# Nanobody substitutions against a GCN5-related N-acetyltransferase

The target is a GCN5-related N-acetyltransferase from *Trichodesmium erythraeum*.

Target sequence: MLKLSNVKRLSMTISIQPVSTSEQLNLCYQMQTAIFHHELNLLGMQIPDNYDRLSLYVQIIDSKVVVGTYRIVPNTSLGLPIEETGFNFNQIDQNKVCEMSRLVLVKEN

Starting nanobody, numbered sequentially along the chain: QVQLVESGGGLVQPGRSLRLSCAASGYTFSDNAMAWYRQAPGKQRELVASIFSNSVAIYADSVKGRFTISRDNGKNTVYLQMNSLKPEDTAVYYCNVLGKNYWGQGTQVTVSS

This is the structural model for those sequences.
């Protein structure tokens, strides 16, 4: 069992970075495809989908290597991805909601 | 038009190594994730390893520590180094552009005494 103090001394650096280039976005799609389509067998999931161009994409970086991604979907006239499951926001002002969506981490290389 | 050509398969004894190659053409290789799949007789095709455009790789649990996927963007080639081969690794190995319906014809790997 690793001691927590030893993990901290190894200076494990996790950061996030907004996606701003098509190359960065393309890597996000590759990671979504690997996890959602192939690991989880969600073959009906569109990558990209209708929410995509409204969304802010983020890369997750471990020690200067991109190892993950997620997106933030604003609530617009398209609604949010979670509403496709029948979820509703009866108790929450719909103008103050966004969704963190499609979180992917690729571990172990 | 996309072409993927696998090579490097063969018959080997358990515990030995093989290196598979996949030569790719007809698309922007460096912009795409690549994958190796395998299919044993009577079984469904399964993902073995994939490698993203930034060279980060992921592996099926059954091959972790034994197989290494790599890519050479200058040669439009993806590789699978297979060490410590077991009879259970016997299959046809296919190269694929991950997430797209572009497949090679496969190369046979047989691990047998």
């Amino acid at each position: 069992m690793l001691k927590l103090s030893n993990v901290k001394r190894l200076s494990m650096t996790i950061s996030i970075q907004p996606v701003s280039t098509s190359e960065q976005l393309n890597l996000c799609y590759q990671m979504q495809t690997a996890i959602f389509h192939h690991e989880l067998n969600l073959l009906g999931m569109q990558i990209p989908d209708n929410y995509d161009r409204l969304s802010l994409y983020v890369q997750i970086i471990d020690s200067k290597v991109v190892v993950g991604t997620y997106r933030i979907v604003p609530n617009t006239s398209l609604g949010l991805p979670i509403e496709e499951t029948g979820f509703n926001f009866n108790q929450i002002d719909q103008n103050k909601v966004c969704e963190m969506s499609r979180l992917v981490l690729v571990k172990e290389n | 038009q996309v072409q993927l050509v696998e090579s490097g398969g063969g018959l080997v004894q358990p515990g030995r190594s093989l290196r598979l190659s996949c030569a790719a053409s007809g698309y922007t290789f460096s912009d795409n994730a690549m994958a190796w799949y395998r299919q044993a007789p009577g079984k469904q095709r399964e993902l073995v390893a994939s490698i993203f455009s930034n060279s980060v790789a992921i592996y099926a649990d059954s091959v972790k520590g034994r197989f290494t996927i790599s890519r050479d963007n200058g040669k439009n080639t993806v590789y699978l180094q297979m060490n410590s081969l077991k009879p259970e690794d016997t299959a046809v190995y296919y190269c694929n552009v991950l997430g797209k319906n572009y497949w090679g014809q496969g190369t046979q790997v047989t691990v047998s005494s």

Every structure here is a prediction, and every statement about binding is inferred from those models without any measurement.

## F52I and I58S

Both substitutions fall in the binder's CDR2, where Phe52 lies against the target's Leu27, Gln30, Met31, Ala34 and Val106, and Ile58 also rests on Val106. The variant ranks far lower than the starting design and cannot be docked reliably. Shrinking both side chains probably leaves a largely hydrophobic patch poorly covered, though their shares of the loss cannot be separated.

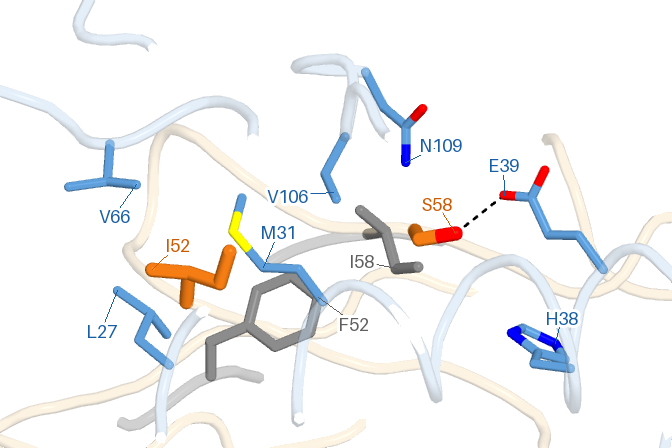
F52I and I58S, with old side chains in gray, new ones in orange and target residues, including Leu27, Met31 and Val106, in blue. Each close-up shows one of several predicted models, with close polar atoms joined by dashes; a bond that most other predictions lack is treated as absent in the text.

## N32S

Asn32, in CDR1, only grazes the target's Gln30. Serine is predicted to be helpful, and this variant becomes the parent, the design on which further substitutions are made. Ser32 is just as marginal a contact, but binder Tyr37 now packs against target His38, and binder Leu98 against target Thr33. The benefit seems indirect, perhaps because a smaller residue lets the nanobody settle differently.

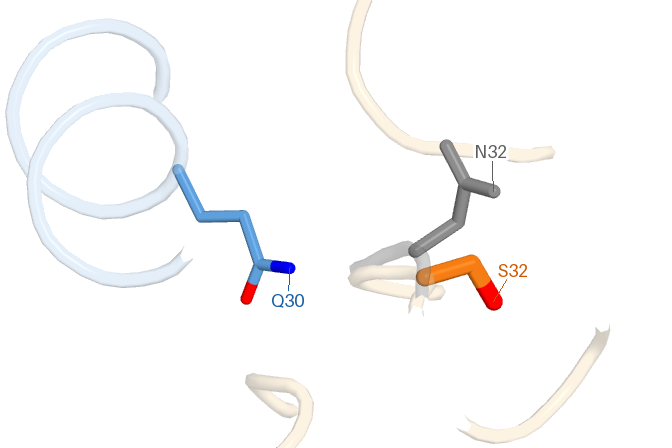
N32S beside the target's Gln30.

## N54V and I58E

In CDR2, Asn54 touches the target's Leu27 and hydrogen-bonds to the backbone of Val66, while Ile58 covers Val106. The pair is expected to hurt badly, so the parent stays. No dependable complex emerges. Valine cannot make the side-chain hydrogen bond, and glutamate brings charge to a hydrophobic contact; either could be responsible.

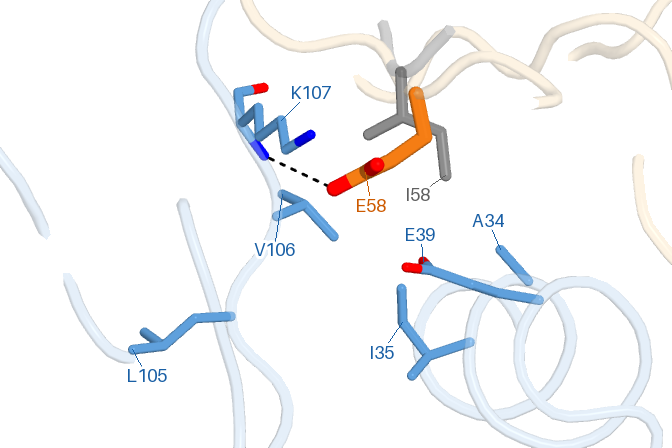
I58E, with target residues including Leu105, Val106 and Lys107.

## L98Y

Leu98, in CDR3, sits against Thr33, Ala34 and His38 on the target's helical surface. Tyrosine ranks far lower and is dropped. With no trustworthy model of the complex, I can only suggest that the long, rigid ring does not fit where leucine does.

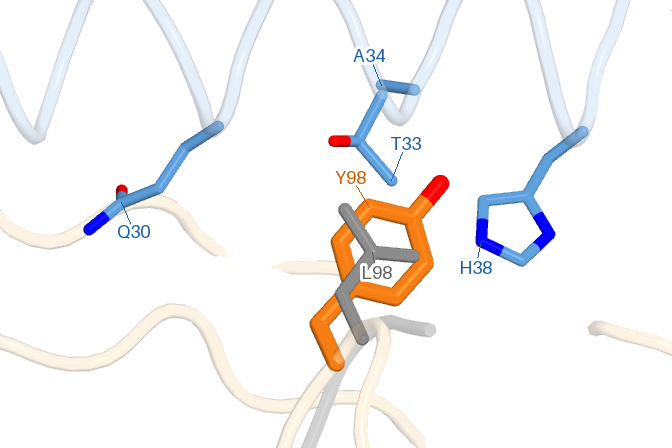
L98Y with the target's Gln30, Thr33, Ala34 and His38.

## S53L

Ser53, in CDR2, hydrogen-bonds to the target's Gln30 through both backbone and side chain. Leucine is predicted to be harmful, and serine stays. Leu53 keeps the backbone bond and spreads over the target's Glu23, Asn26, Leu27 and Gln30, while binder Tyr59 reaches target Asn109. The extra contact, much of it with polar residues, apparently does not repay the lost hydroxyl bond.

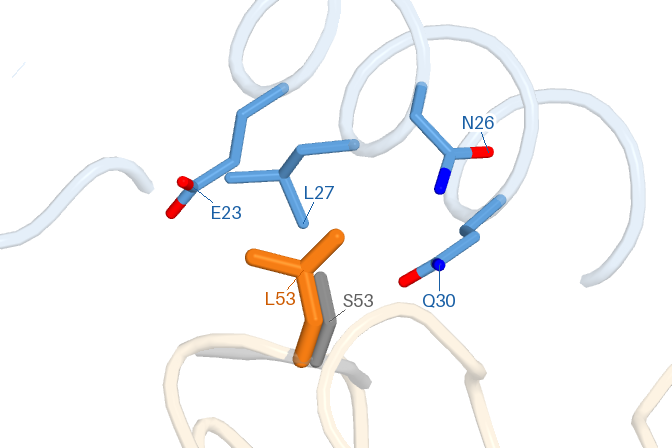
S53L among the target's Glu23, Asn26, Leu27 and Gln30.

## V56Q

Val56, in CDR2, brushes the target's Val65, Val66, Val106 and Glu108. The glutamine variant ranks below the parent and is set aside. Gln56 hydrogen-bonds to the Val66 backbone, but binder Asn54 loses its own bond there. The new amide seems to displace an existing partner, while making a mostly nonpolar spot more polar.

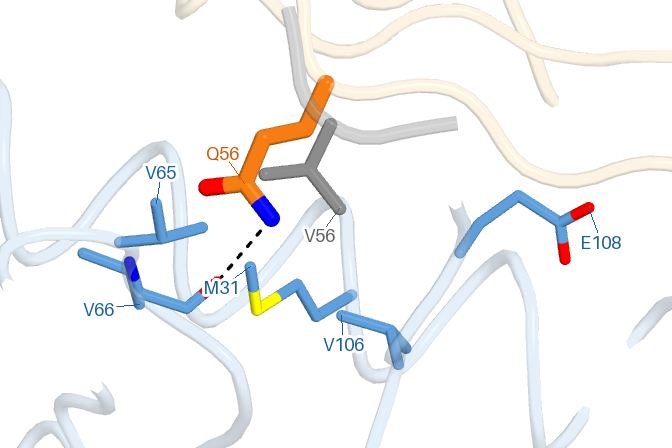
V56Q with the target's Met31, Val65, Val66, Val106 and Glu108.

## D31I and A57T

Asp31, in CDR1, uses its backbone to hydrogen-bond to the target's Asn26 and Gln30; Ala57, in CDR2, skims Lys107 and Glu108. Together the substitutions are predicted to be harmless, but they offer no gain and are not kept. Ile31 makes the same backbone bonds, and Thr57 just reaches Lys107. A contact made by the main chain can plausibly tolerate very different side chains.

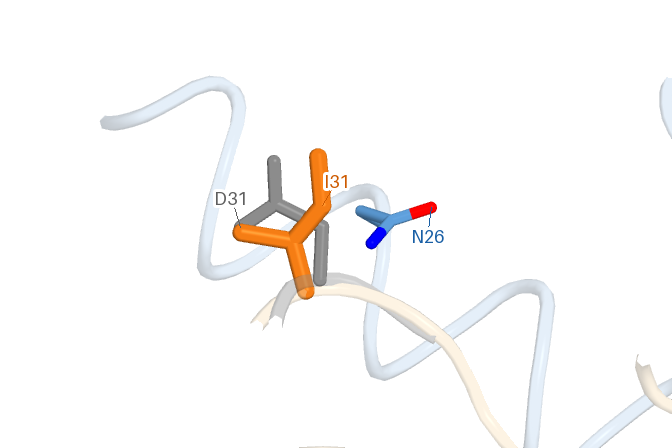
D31I beside the target's Asn26.

## A33P

The binder's Ala33, in CDR1, rests on the target's Gln30. Proline is expected to hurt, leaving the parent in place. It still touches Gln30, but binder Tyr37 and Leu98 lose their packing against target His38 and Thr33, respectively, the very contacts that came with N32S. The ring's bulk or its constraint on the backbone may shift how the nanobody sits.

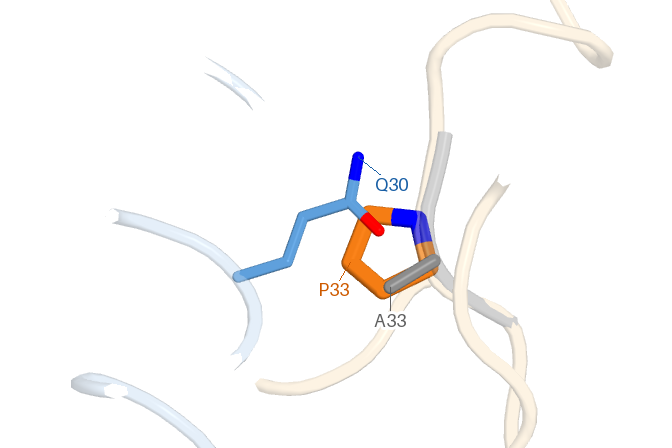
A33P against the target's Gln30.

## A33S and A57R

Here the binder's Ala33, against target Gln30, becomes serine, and Ala57, at the fringe near target Lys107 and Glu108, becomes arginine. This variant ranks far lower, has no reliable placement and is discarded. A hydroxyl may be unwelcome at a close contact, or arginine may be too large or repelled by Lys107; the pair does not tell us which.

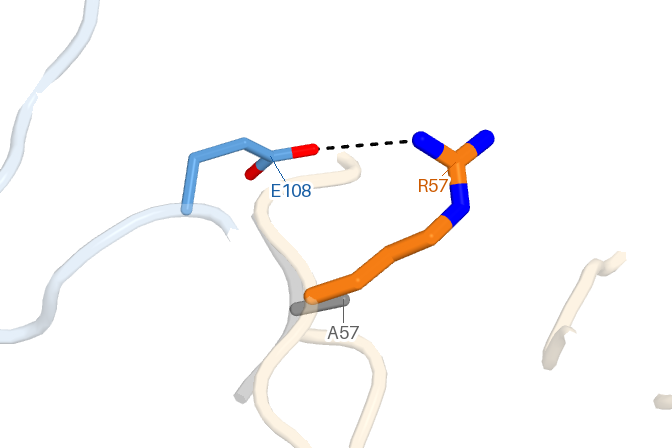
A57R near the target's Glu108.

## S53D

Aspartate replaces binder Ser53, whose hydroxyl and backbone both engage the target's Gln30. It is predicted to be very harmful and is not kept. The binding geometry becomes uncertain, but together with S53L this suggests a need for a small, neutral hydrogen-bonding group. A carboxylate cannot donate a hydrogen bond and is costly to strip of water.

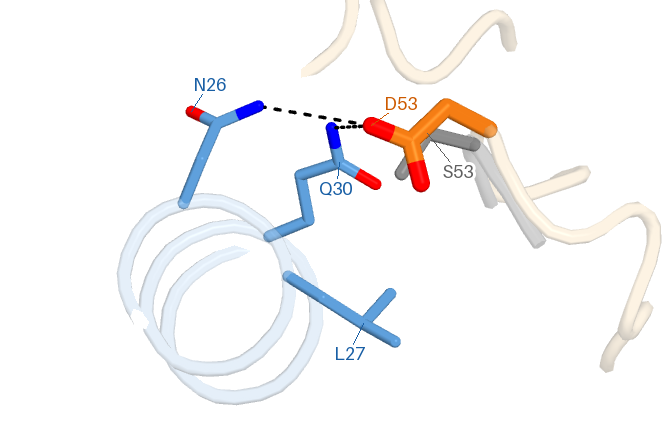
S53D with the target's Asn26, Leu27 and Gln30.

## S50I

Ser50, at the start of CDR2, has no consistent contact with the target. Isoleucine ranks higher and gives the new parent. It packs against target Ala34, although the binder's framework residues Tyr37 and Leu47 lose their packing with target His38. Covering the alanine's methyl group with a hydrophobic side chain appears to be worth that trade.

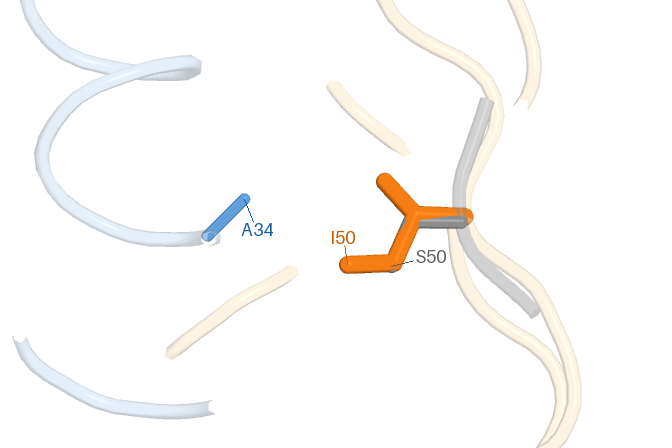
S50I next to the target's Ala34.

## D31S and Y59H

Binder Asp31 makes backbone bonds to the target's Asn26 and Gln30, while Tyr59, in CDR2, hardly reaches Glu108. The pair is expected to help, and both are carried forward. Ser31 preserves the backbone bonds, His59 hydrogen-bonds to Glu108 through backbone and side chain, and binder Ile58 picks up packing against target Val106. The histidine's bonds are a tempting explanation, but neither substitution is tested alone.

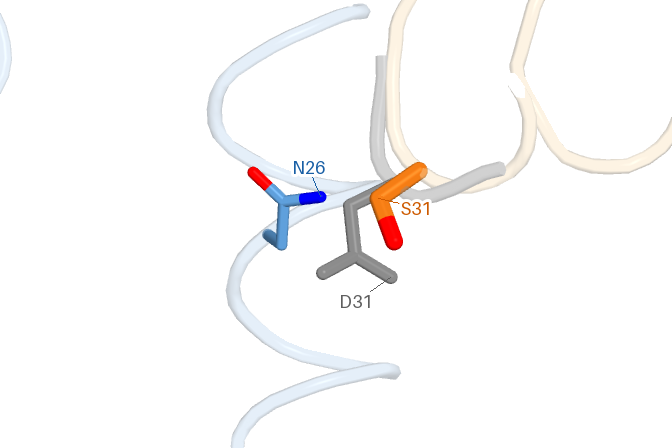
D31S beside the target's Asn26.

## A33V

Valine adds two methyl groups to binder Ala33, which abuts the target's Gln30. The variant ranks far below the parent and is dropped. The Gln30 contact survives, but binder Ile50 comes off target Ala34, and binder Leu98 off target Thr33. As with proline, the losses appear elsewhere, as though extra bulk here props the surfaces apart.

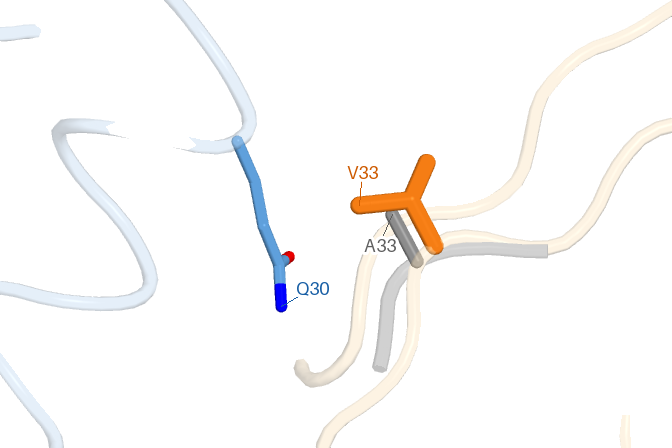
A33V against the target's Gln30.

## S32T

Binder Ser32 makes only glancing contact with the target's Gln30. Threonine ranks about level with it, so the parent is unchanged. Thr32 touches Gln30 just as lightly, suggesting that there is room for the added methyl group but nothing for it to gain.

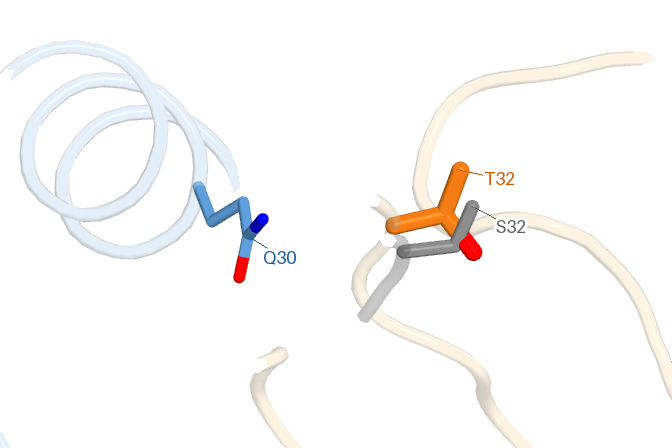
S32T beside the target's Gln30.

## F52D

Binder Phe52 spans the target's Leu27, Gln30, Met31, Ala34 and Val106. Aspartate is expected to hurt severely, and phenylalanine is retained. No convincing docked structure results. This single substitution isolates the position and, in keeping with the earlier variant carrying F52I, suggests that the patch needs a broad hydrophobic side chain.

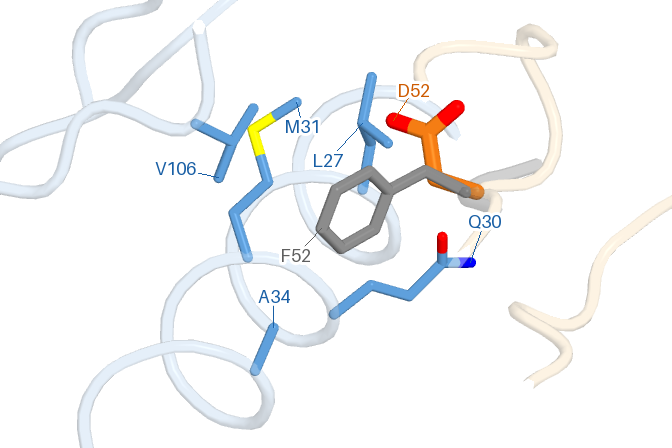
F52D laid onto the earlier design's pose, with the target's Leu27, Gln30, Met31, Ala34 and Val106.

## I50D

Binder Ile50 covers the target's Ala34. With aspartate the design ranks lower, so isoleucine stays. Asp50 scarcely reaches Ala34, and a new hydrogen bond from the backbone of binder Gly99 to target His38 evidently does not compensate. Isoleucine outranks both serine and aspartate, which points to hydrophobic contact as the useful feature.

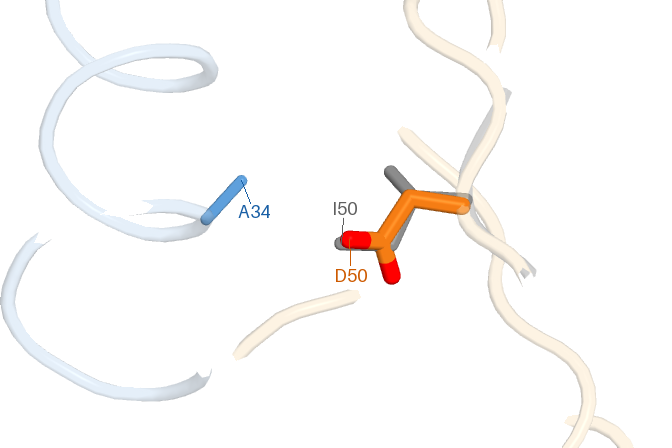
I50D next to the target's Ala34.

## A33T and N54L

Binder Ala33 rests on target Gln30, and Asn54 touches target Leu27 while bonding to the Val66 backbone. Replacing both is predicted to be very harmful, and the parent stands. The complex cannot be modelled with confidence. Threonine is branched like the valine that fared poorly at 33, and leucine cannot make the asparagine's hydrogen bond, so both are suspects.

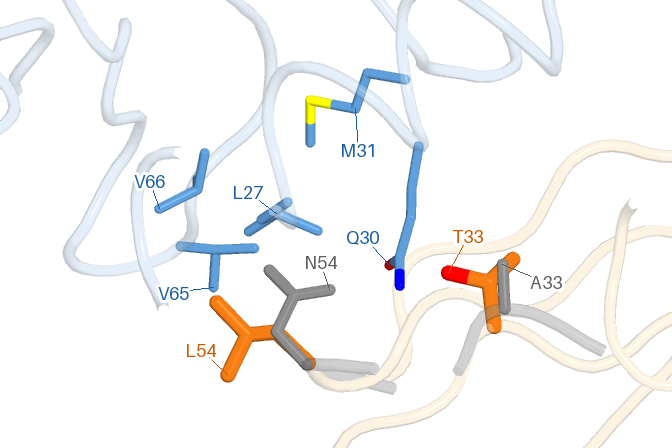
A33T and N54L with the target's Leu27, Gln30, Met31, Val65 and Val66.

## S31I and I58N

Binder Ser31 bonds through its backbone to the target's Asn26 and Gln30, and Ile58 now lies against both Val106 and Glu108. This variant ranks lower and is not kept. Ile31 preserves the backbone bonds, while Asn58 trades its packing for a hydrogen bond to the Val106 backbone. Since isoleucine at 31 was tolerated in an earlier pair, I suspect position 58, though it is not isolated.

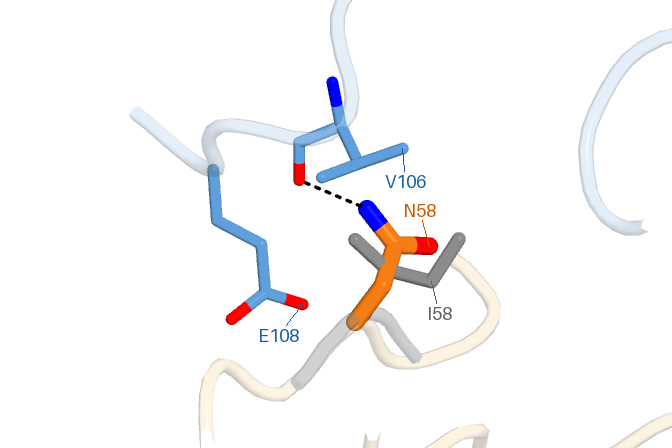
I58N with the target's Val106 and Glu108.

## L98E

Binder Leu98 contacts the target's Thr33, Ala34 and His38. Glutamate is expected to hurt, so leucine remains. Glu98 hydrogen-bonds to His38 and lies against it, and binder Leu47 and Ile50 gain contact with that histidine too, but position 98 no longer packs against Thr33 or Ala34. Taken with L98Y, this suggests that a medium-sized aliphatic side chain best fits this surface.

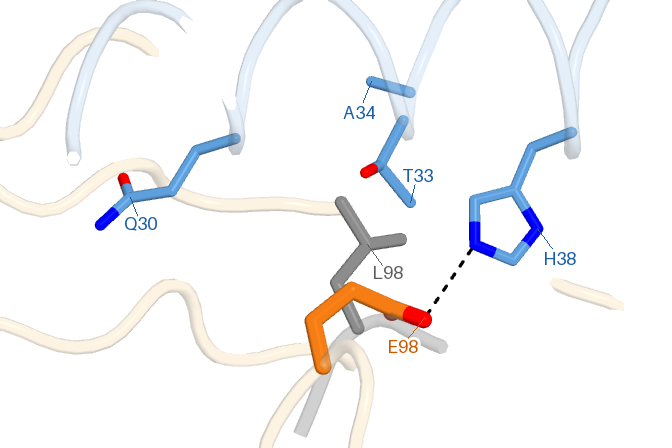
L98E with the target's Gln30, Thr33, Ala34 and His38.

## The final design

The best design carries D31S, N32S, S50I and Y59H. It ranks far higher than the starting nanobody, and its predicted interface is moderately confident.

Final sequence: QVQLVESGGGLVQPGRSLRLSCAASGYTFSSSAMAWYRQAPGKQRELVAIIFSNSVAIHADSVKGRFTISRDNGKNTVYLQMNSLKPEDTAVYYCNVLGKNYWGQGTQVTVSS

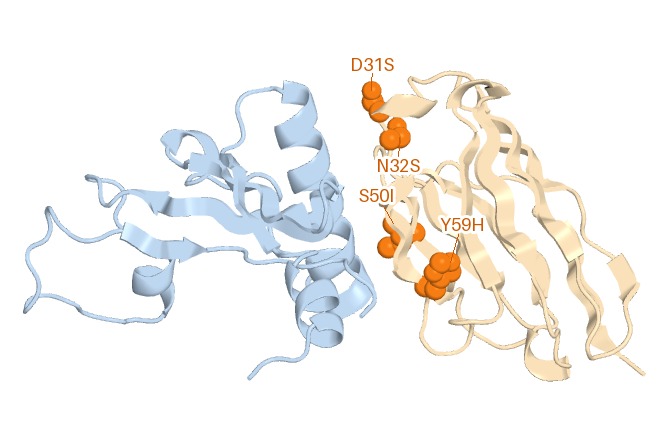
The final complex, with the target in pale blue, the binder in pale orange and side chains that differ from the start as orange spheres.

## What this target wants

The predictions favor hydrophobic coverage of the target's helical surface and the nearby Val106. Binder Phe52 provides a broad ring at the center, Ile50 covers target Ala34, and Leu98 meets target Thr33, Ala34 and His38. Ile58 against target Val106 also looks worth keeping, although it was only changed in pairs.

Around this core, the models favor compact polar groups: binder Ser53 for target Gln30, Asn54 for the Val66 backbone and His59 for Glu108, the last two on less direct evidence. Binder position 31 works through its backbone and seems permissive, 32 does well with serine or threonine, and 33 is best left as alanine.

The predictions disfavor added bulk at binder position 33, tyrosine at 98, leucine at 53, glutamine at 56, and acidic side chains at 50, 52, 53 and 98. A new hydrogen bond is no assurance of better predicted binding when it costs hydrophobic packing or displaces a bond already there.